# A nanobody against a FeoA-like domain from Oerskovia

The target, from an Oerskovia ferrous iron transporter FeoA-like domain-containing protein: MNLAEVPPGTHVVLTSARAGARLTPTSDVRLRELGLRPGAGVTVALRTPFGGRVVLVGRRRIALDAATVRRFETAP

The starting nanobody, numbered sequentially along its chain: QVQLVESGGGLVQAGGSLRLSCAASGSSISLIVVGWYRQAPGKQRELVAAIFAVSPNKYADSVKGRFTLSRDNAKNTVYLQMNSLKPEDTAVYYCNVIAEREYWGQGTQVTVSS

Here is the predicted structure of the unmutated complex.
């Protein structure tokens, strides 16, 4: 189940990031700096315009667009 | 408590430009989504543009290439630069922030004359 398929209010663990080819290497570094890496606990909080999500990672709320959230695989 | 104040609206001739501002207080906007919506008389409110933490800005098809979002984290403000304005861009423009919940500004009127 990718992160876009996770219902709001649900906590998951990121397992991997797919090679989506739509993100730049700089974006991958930035995502990891924000805590979005394999093994991270993430809660999906809210939906955004254009199909994105607000997620909770550590103490941060981060608004991710649809392409970015579809890239992350998750497990319970 | 997040408060949003829009400014920069007004009357402009077709082909002209305006820059809208959405100044936020009460919370940082650096990692959250900020969106602009507009509502013309007799029409439903429509999404215009949104800025995200780590990705390209998104735009409605009707404004792509003419409107540009930017963010000034030091001023906690988002700007919507509107170029090549058309009469059909006439609307009240609303700033929207999604943080722990959704927040809206009061709206700013944009009127584009032919």
């Amino acid at each position: 189940m990718n992160l876009a398929e996770v219902p709001p209010g649900t906590h998951v663990v990121l397992t991997s990031a797919r090679a989506g080819a739509r993100l730049t290497p700089t974006s991958d570094v930035r995502l990891r700096e924000l805590g979005l890496r394999p093994g991270a606990g993430v809660t999906v909080a809210l939906r955004t315009p254009f199909g994105g999500r607000v997620v909770l990672v550590g103490r941060r709320r981060i608004a991710l667009d649809a392409a970015t959230v579809r890239r992350f695989e998750t497990a319970p | 408590q997040v408060q949003l104040v829009e400014s920069g609206g007004g009357l402009v001739q077709a082909g002209g430009s305006l820059r809208l501002s959405c100044a936020a207080s009460g919370s940082s906007i650096s990692l959250i989504v900020v969106g602009w919506y507009r509502q013309a008389p007799g029409k439903q409110r429509e999404l215009v543009a949104a800025i995200f933490a780590v990705s390209p800005n998104k735009y409605a098809d009707s404004v792509k290439g003419r409107f540009t979002l930017s963010r000034d984290n030091a001023k906690n403000t988002v700007y919507l630069q509107m170029n090549s304005l058309k009469p059909e861009d006439t609307a009240v423009y609303y700033c929207n922030v999604i943080a722990e919940r959704e927040y809206w500004g009061q709206g700013t009127q944009v009127t584009v004359s032919s």

The site spans several target elements. Strands supply Leu46 to Pro49, Val54 and Arg60 to Leu64, a helix presents Ser27, Arg30, Leu31 and Leu34, and loops contribute Phe50 and Asp65. The surface is largely nonpolar, with charges among the hydrophobic groups.

All structures and effects on binding here come from computation, not experiment. Each mutant is built from, and compared with, the best design so far, called the reference. Swaps always refer to the binder.

## L31M + K58I

Binder Leu31, in CDR1, rests against target Leu34 and Arg60 and forms a backbone hydrogen bond with Ala63. Binder Lys58, in CDR2, lies on target Phe50 and makes a salt bridge with Asp65. This pair of swaps is predicted to underperform the reference.

No reliable complex emerges. Methionine is more flexible than leucine, and isoleucine offers the carboxylate no polar partner, so either could be responsible.

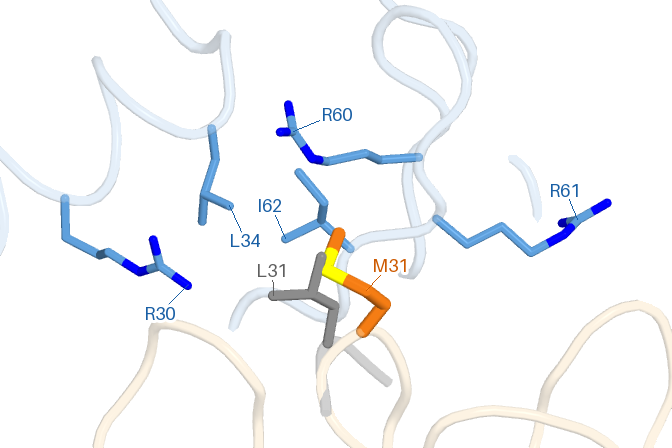
L31M, laid onto the earlier pose near target Leu34 and Arg60, with the old side chain gray, the new one orange and target residues blue. Dashes in these pictures mark polar contacts in a single prediction; only those that persist from model to model count as bonds in the text.

## A50L + K58F

Binder Ala50 and Lys58 both meet target Phe50, and the lysine also pairs with Asp65. If these swaps are introduced, the predicted verdict is impairment.

The mutant has no trustworthy placement. Two bulky groups may crowd the target's ring, and phenylalanine cannot hydrogen-bond to Asp65.

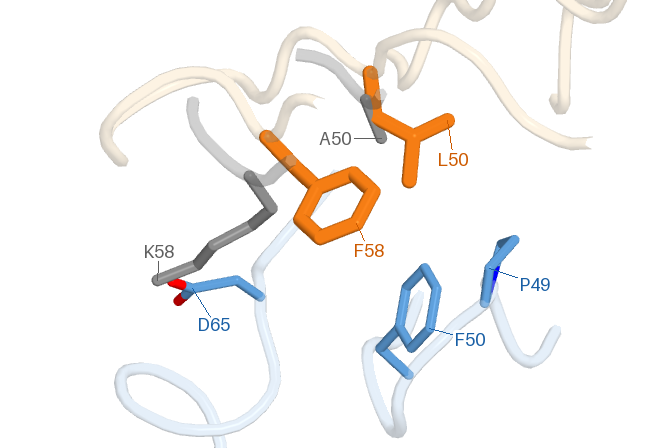
K58F and A50L beside target Pro49, Phe50 and Asp65.

## I32W + V54Y

Binder Ile32 grazes target Arg61 and Ala63, while binder Val54 sits against the target helix at Ser27, Arg30 and Leu31. At first pass, the prediction looks binding-neutral.

Trp32 finds no lasting partner, and Tyr54 now contacts target Arg30 and Leu34. Binder Leu31 loses its packing on Leu34 and Arg60 and its hydrogen bond to Ala63. The tyrosine may simply trade its neighbour's contacts for its own. The reference stands.

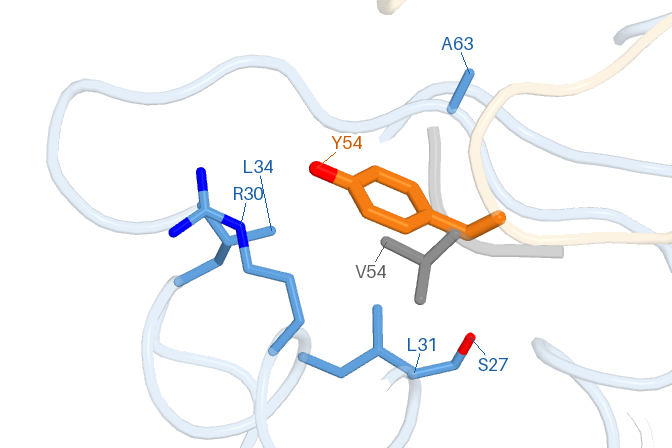
V54Y with target Ser27, Arg30, Leu31, Leu34 and Ala63.

## L31N

Binder Leu31 combines packing against target Leu34 and Arg60 with a backbone bond to Ala63. With L31N, predicted binding comes out weaker than for the reference.

The model cannot settle on a pose, and here a single swap is responsible. Asparagine is close to leucine in size, but its amide probably suits this nonpolar patch poorly.

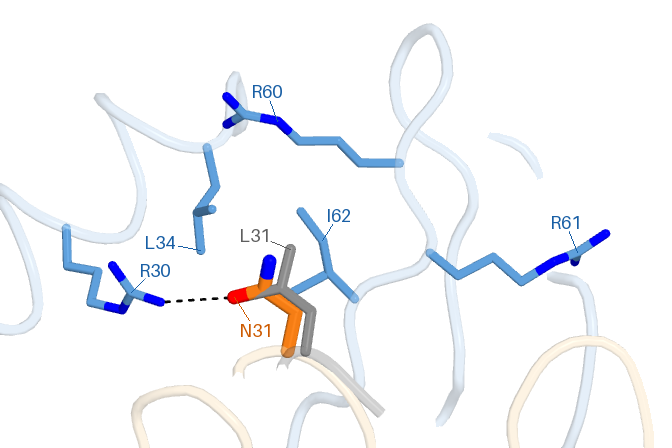
L31N among target Arg30, Leu34, Arg60 and Ile62.

## K58S + E100M

Binder Lys58 spans target Phe50 and Asp65, whereas Glu100, in CDR3, only brushes Leu46 and Arg61. In this mutant, the modelled interaction is weakened.

No dependable geometry results. Serine may be too short to serve both of the lysine's partners, though removing an acid near target Arg61 could also matter.

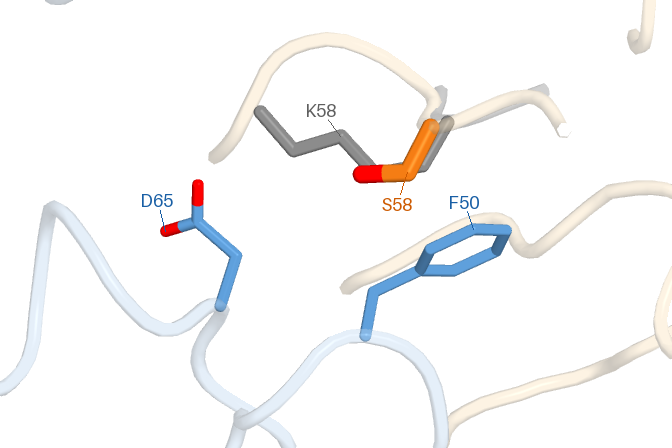
K58S near target Phe50 and Asp65.

## A50I + Y59W

The methyl of binder Ala50 meets target Phe50, which binder Tyr59 touches only lightly. Under these swaps, predicted affinity moves downward.

The complex is left uncertain. A second larger residue at position 50 suggests limited room, although the tryptophan prevents a clean attribution.

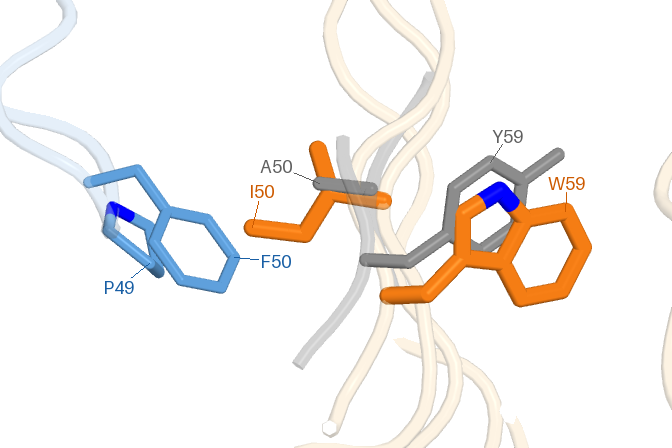
A50I and Y59W beside target Pro49 and Phe50.

## F52R

Binder Phe52 lies across target Thr48, Ala63, Leu64 and Asp65. Set against the reference, F52R is predicted to underperform.

No convincing pose remains. Arginine might in principle pair with Asp65, but it replaces a flat hydrophobic ring with a flexible, charged chain that is costly to bury. The ring's packing is probably worth more than that possible salt bridge.

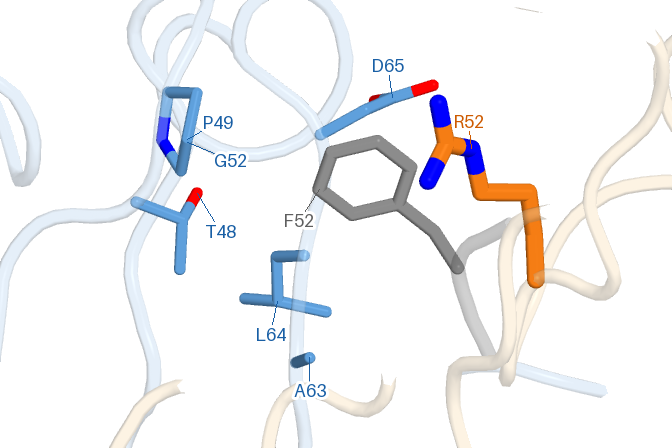
F52R with target Thr48, Ala63, Leu64 and Asp65.

## A53V + Y59H

Binder Ala53 shares a backbone hydrogen bond with target Ala63, and Tyr59 skims Phe50. If both are replaced in this way, binding is expected to be impaired.

The mutant cannot be placed with confidence. Valine branches next to the backbone and may disturb the loop's approach to the strand, but this pair alone cannot separate the two effects.

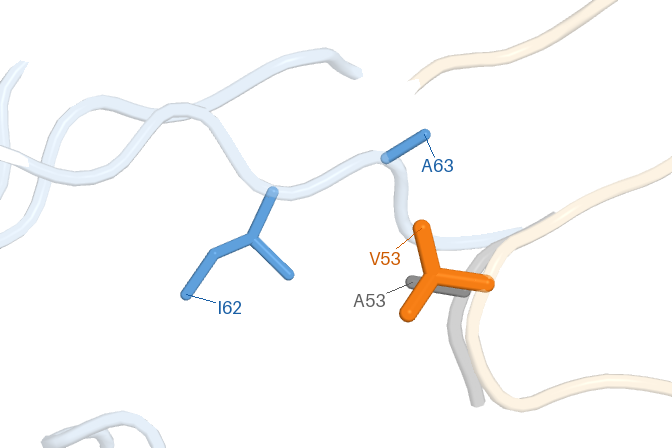
A53V next to target Ile62 and Ala63.

## S55V + E100G

Binder Ser55 nestles against target Asp65 and hydrogen-bonds to it, while Glu100 has only glancing contact with Leu46 and Arg61. In the model, these swaps seem to hurt binding.

There is no secure pose to inspect. Valine lacks the hydroxyl that engages the carboxylate, and glycine may loosen CDR3.

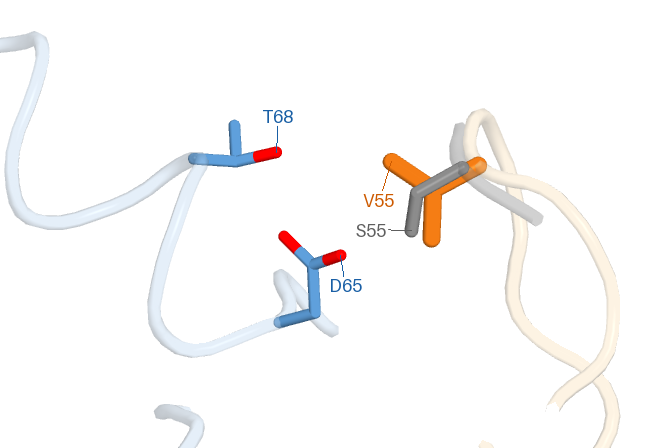
S55V near target Asp65 and Thr68.

## F52L + K58R

Binder Phe52 covers target Thr48 and Ala63 to Asp65, and Lys58 contacts Phe50 and Asp65. With these swaps, computed binding comes out weaker than for the reference.

Both look conservative, yet the pose becomes unreliable. Leucine may cover less surface than the ring, or arginine may fit poorly despite its charge. Keeping the chemical class at both positions is not enough.

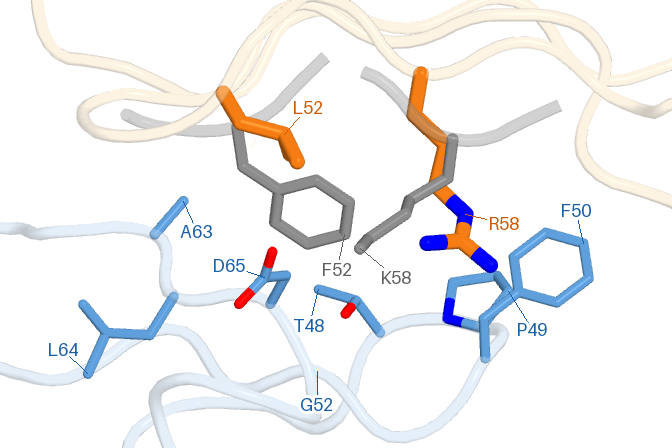
F52L and K58R with target Thr48, Phe50, Ala63, Leu64 and Asp65.

## I32Y + A50G

Binder Ile32 is at the fringe of target Arg61 and Ala63, and Ala50 abuts Phe50. In this mutant, the predicted interaction is weakened.

No clear binding mode appears. An even larger tryptophan was tolerated at position 32, albeit with another partner swap, so suspicion leans toward glycine, which removes the methyl contact and makes the backbone more flexible.

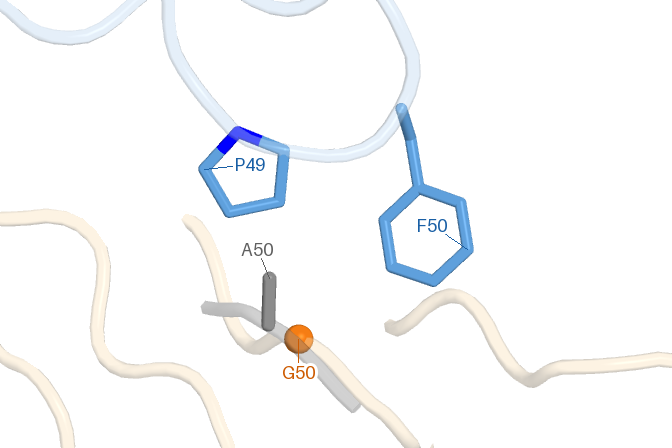
A50G beside target Pro49 and Phe50.

## Y59H

Binder Tyr59 makes only marginal contact with target Phe50. Under Y59H alone, predicted affinity hardly moves, and the reference is retained.

His59 grazes the same ring, as befits a peripheral position. This result also points to valine as the likely source of the loss in A53V + Y59H.

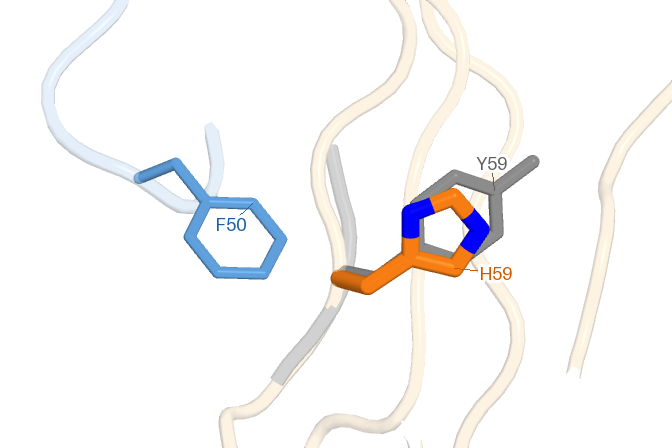
Y59H near target Phe50.

## I32V + I98L

Binder Ile32 lightly touches target Arg61 and Ala63, and Ile98, in CDR3, leans on Leu46. This set is predicted to fall short of the reference.

The model offers no firm pose. One swap removes a single carbon and the other moves a branch, and the known contacts do not explain why that costs so much.

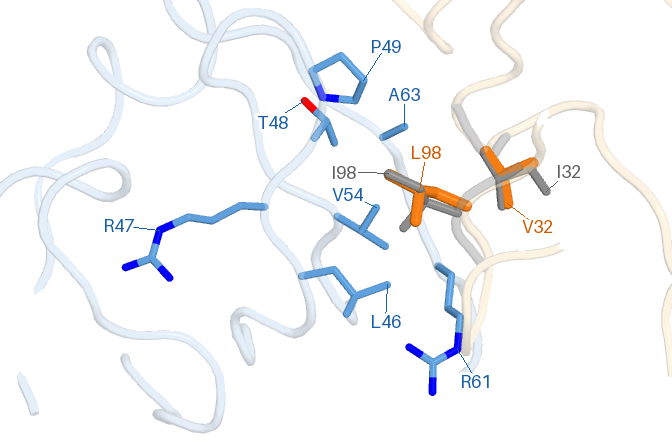
I98L and I32V with target Leu46, Thr48, Val54, Arg61 and Ala63.

## S55T

Binder Ser55 contacts target Asp65 and donates a hydrogen bond to it. If threonine is introduced, the predicted verdict is essentially no change, so serine stays.

Thr55 keeps both interactions. Threonine resembles valine in shape but retains a hydroxyl, which suggests that the hydrogen bond matters here, although S55V was never tried alone.

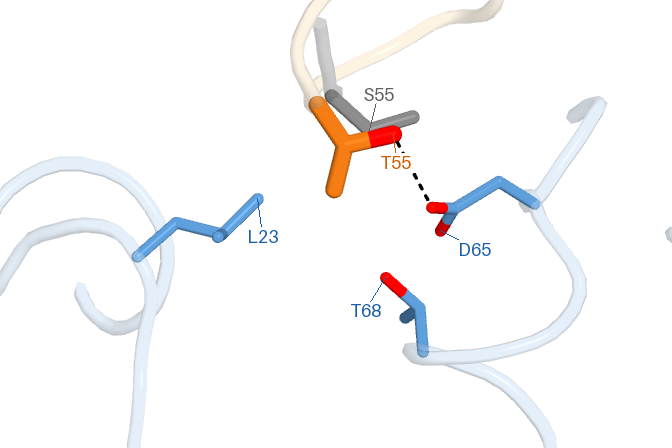
S55T with target Leu23, Asp65 and Thr68.

## I32L + K58H

Binder Ile32 just reaches target Arg61 and Ala63, while Lys58 lies on Phe50 and forms its salt bridge with Asp65. In the prediction, this pair seems to help binding, and the mutant becomes the reference.

Leu32 now packs against target Arg61, probably because its branch sits farther from the backbone. His58 keeps the Phe50 contact and replaces the salt bridge with a hydrogen bond to Asp65. Binder Val33 loses touch with target Pro49.

Histidine offers a compact ring together with a polar group, a combination absent from the isoleucine, phenylalanine, serine and arginine tried there. All came with a second swap, however, and neither Leu32 nor His58 can be credited alone.

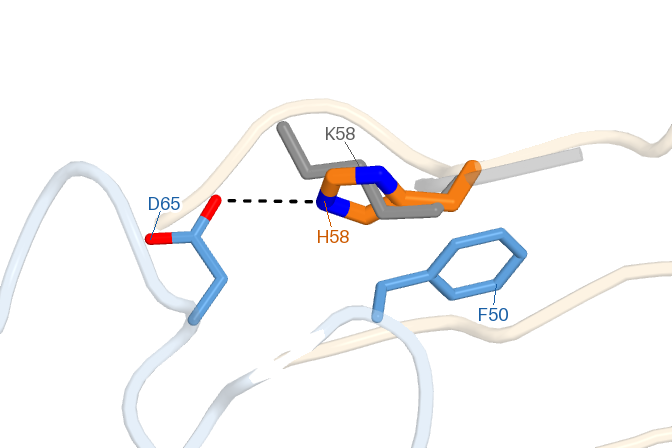
K58H with target Phe50 and Asp65.

## N57P + I98V

In the new reference, binder Asn57 has no persistent target contact, and Ile98 touches target Leu46, Thr48 and Val54. With these swaps, predicted binding comes out much stronger, and both are carried forward.

Pro57 also makes no steady contact. Val98 retains target Leu46 and Val54 but gives up Thr48, while binder His58 gains packing against Asp65. Proline may restrain CDR2 and position the neighbouring histidine, or the smaller valine may ease the fit against the strands. The two contributions cannot be separated.

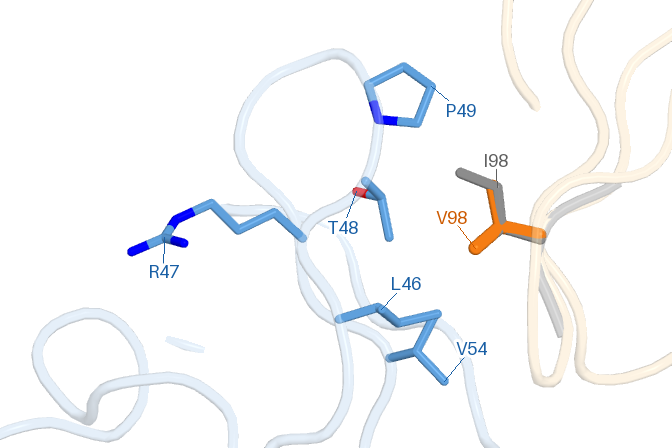
I98V among target Leu46, Thr48 and Val54.

## A53P

Binder Ala53 engages target Ala63 through a backbone hydrogen bond. In the A53P mutant, the modelled interaction is strengthened, and it becomes the reference.

Pro53 packs against Ala63, and the hydrogen bond is gone. Proline has no backbone NH to donate, but its ring may hold the loop in a suitable shape while adding nonpolar contact. Valine, similar in size, imposes no such ring constraint, which could explain their different outcomes.

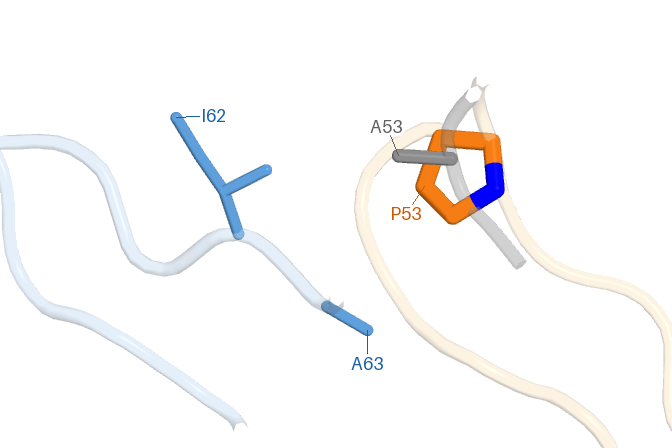
A53P beside target Ile62 and Ala63.

## The resulting design

The best design overall carries I32L + A53P + N57P + K58H + I98V: QVQLVESGGGLVQAGGSLRLSCAASGSSISLLVVGWYRQAPGKQRELVAAIFPVSPPHYADSVKGRFTLSRDNAKNTVYLQMNSLKPEDTAVYYCNVVAEREYWGQGTQVTVSS

Its modelled interface is confident, and it is predicted to bind far better than the starting nanobody.

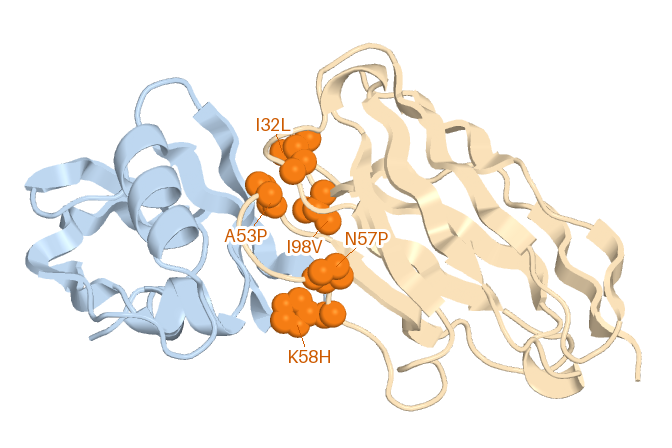
The whole final complex, with the target pale blue, the binder pale orange and the side chains that differ from the start as orange spheres.

## What the target asks of a binder

The predictions favor nonpolar packing along the target's strands. Binder Leu31 meets Leu34, Arg60 and Ile62 and keeps its backbone bond to Ala63, while the Phe52 ring covers Thr48 and Ala63 to Asp65. Single swaps to asparagine at 31 or arginine at 52 are predicted to weaken binding. Binder Leu32, Val33 and Val98 extend this packing, and binder Val54 contacts the target helix.

Around target Pro49 and Phe50, the favored design uses framework Leu47 and a small alanine at 50. Target Asp65 appears to want hydrogen-bond partners: serine or threonine at binder position 55, and histidine at 58, which also meets Phe50. A salt bridge is not required. Proline is favored at 53 and, with less certain credit, at 57, whereas peripheral position 59 accepts tyrosine or histidine.

The predictions argue against valine at 53 and, on evidence from paired swaps only, against enlarging or removing the methyl at 50 and placing purely hydrophobic groups at 55 or 58. Large aromatics at 32 and 54 bring no predicted gain. What fares best is modest side chains that fit closely, probably helped by a restrained CDR2.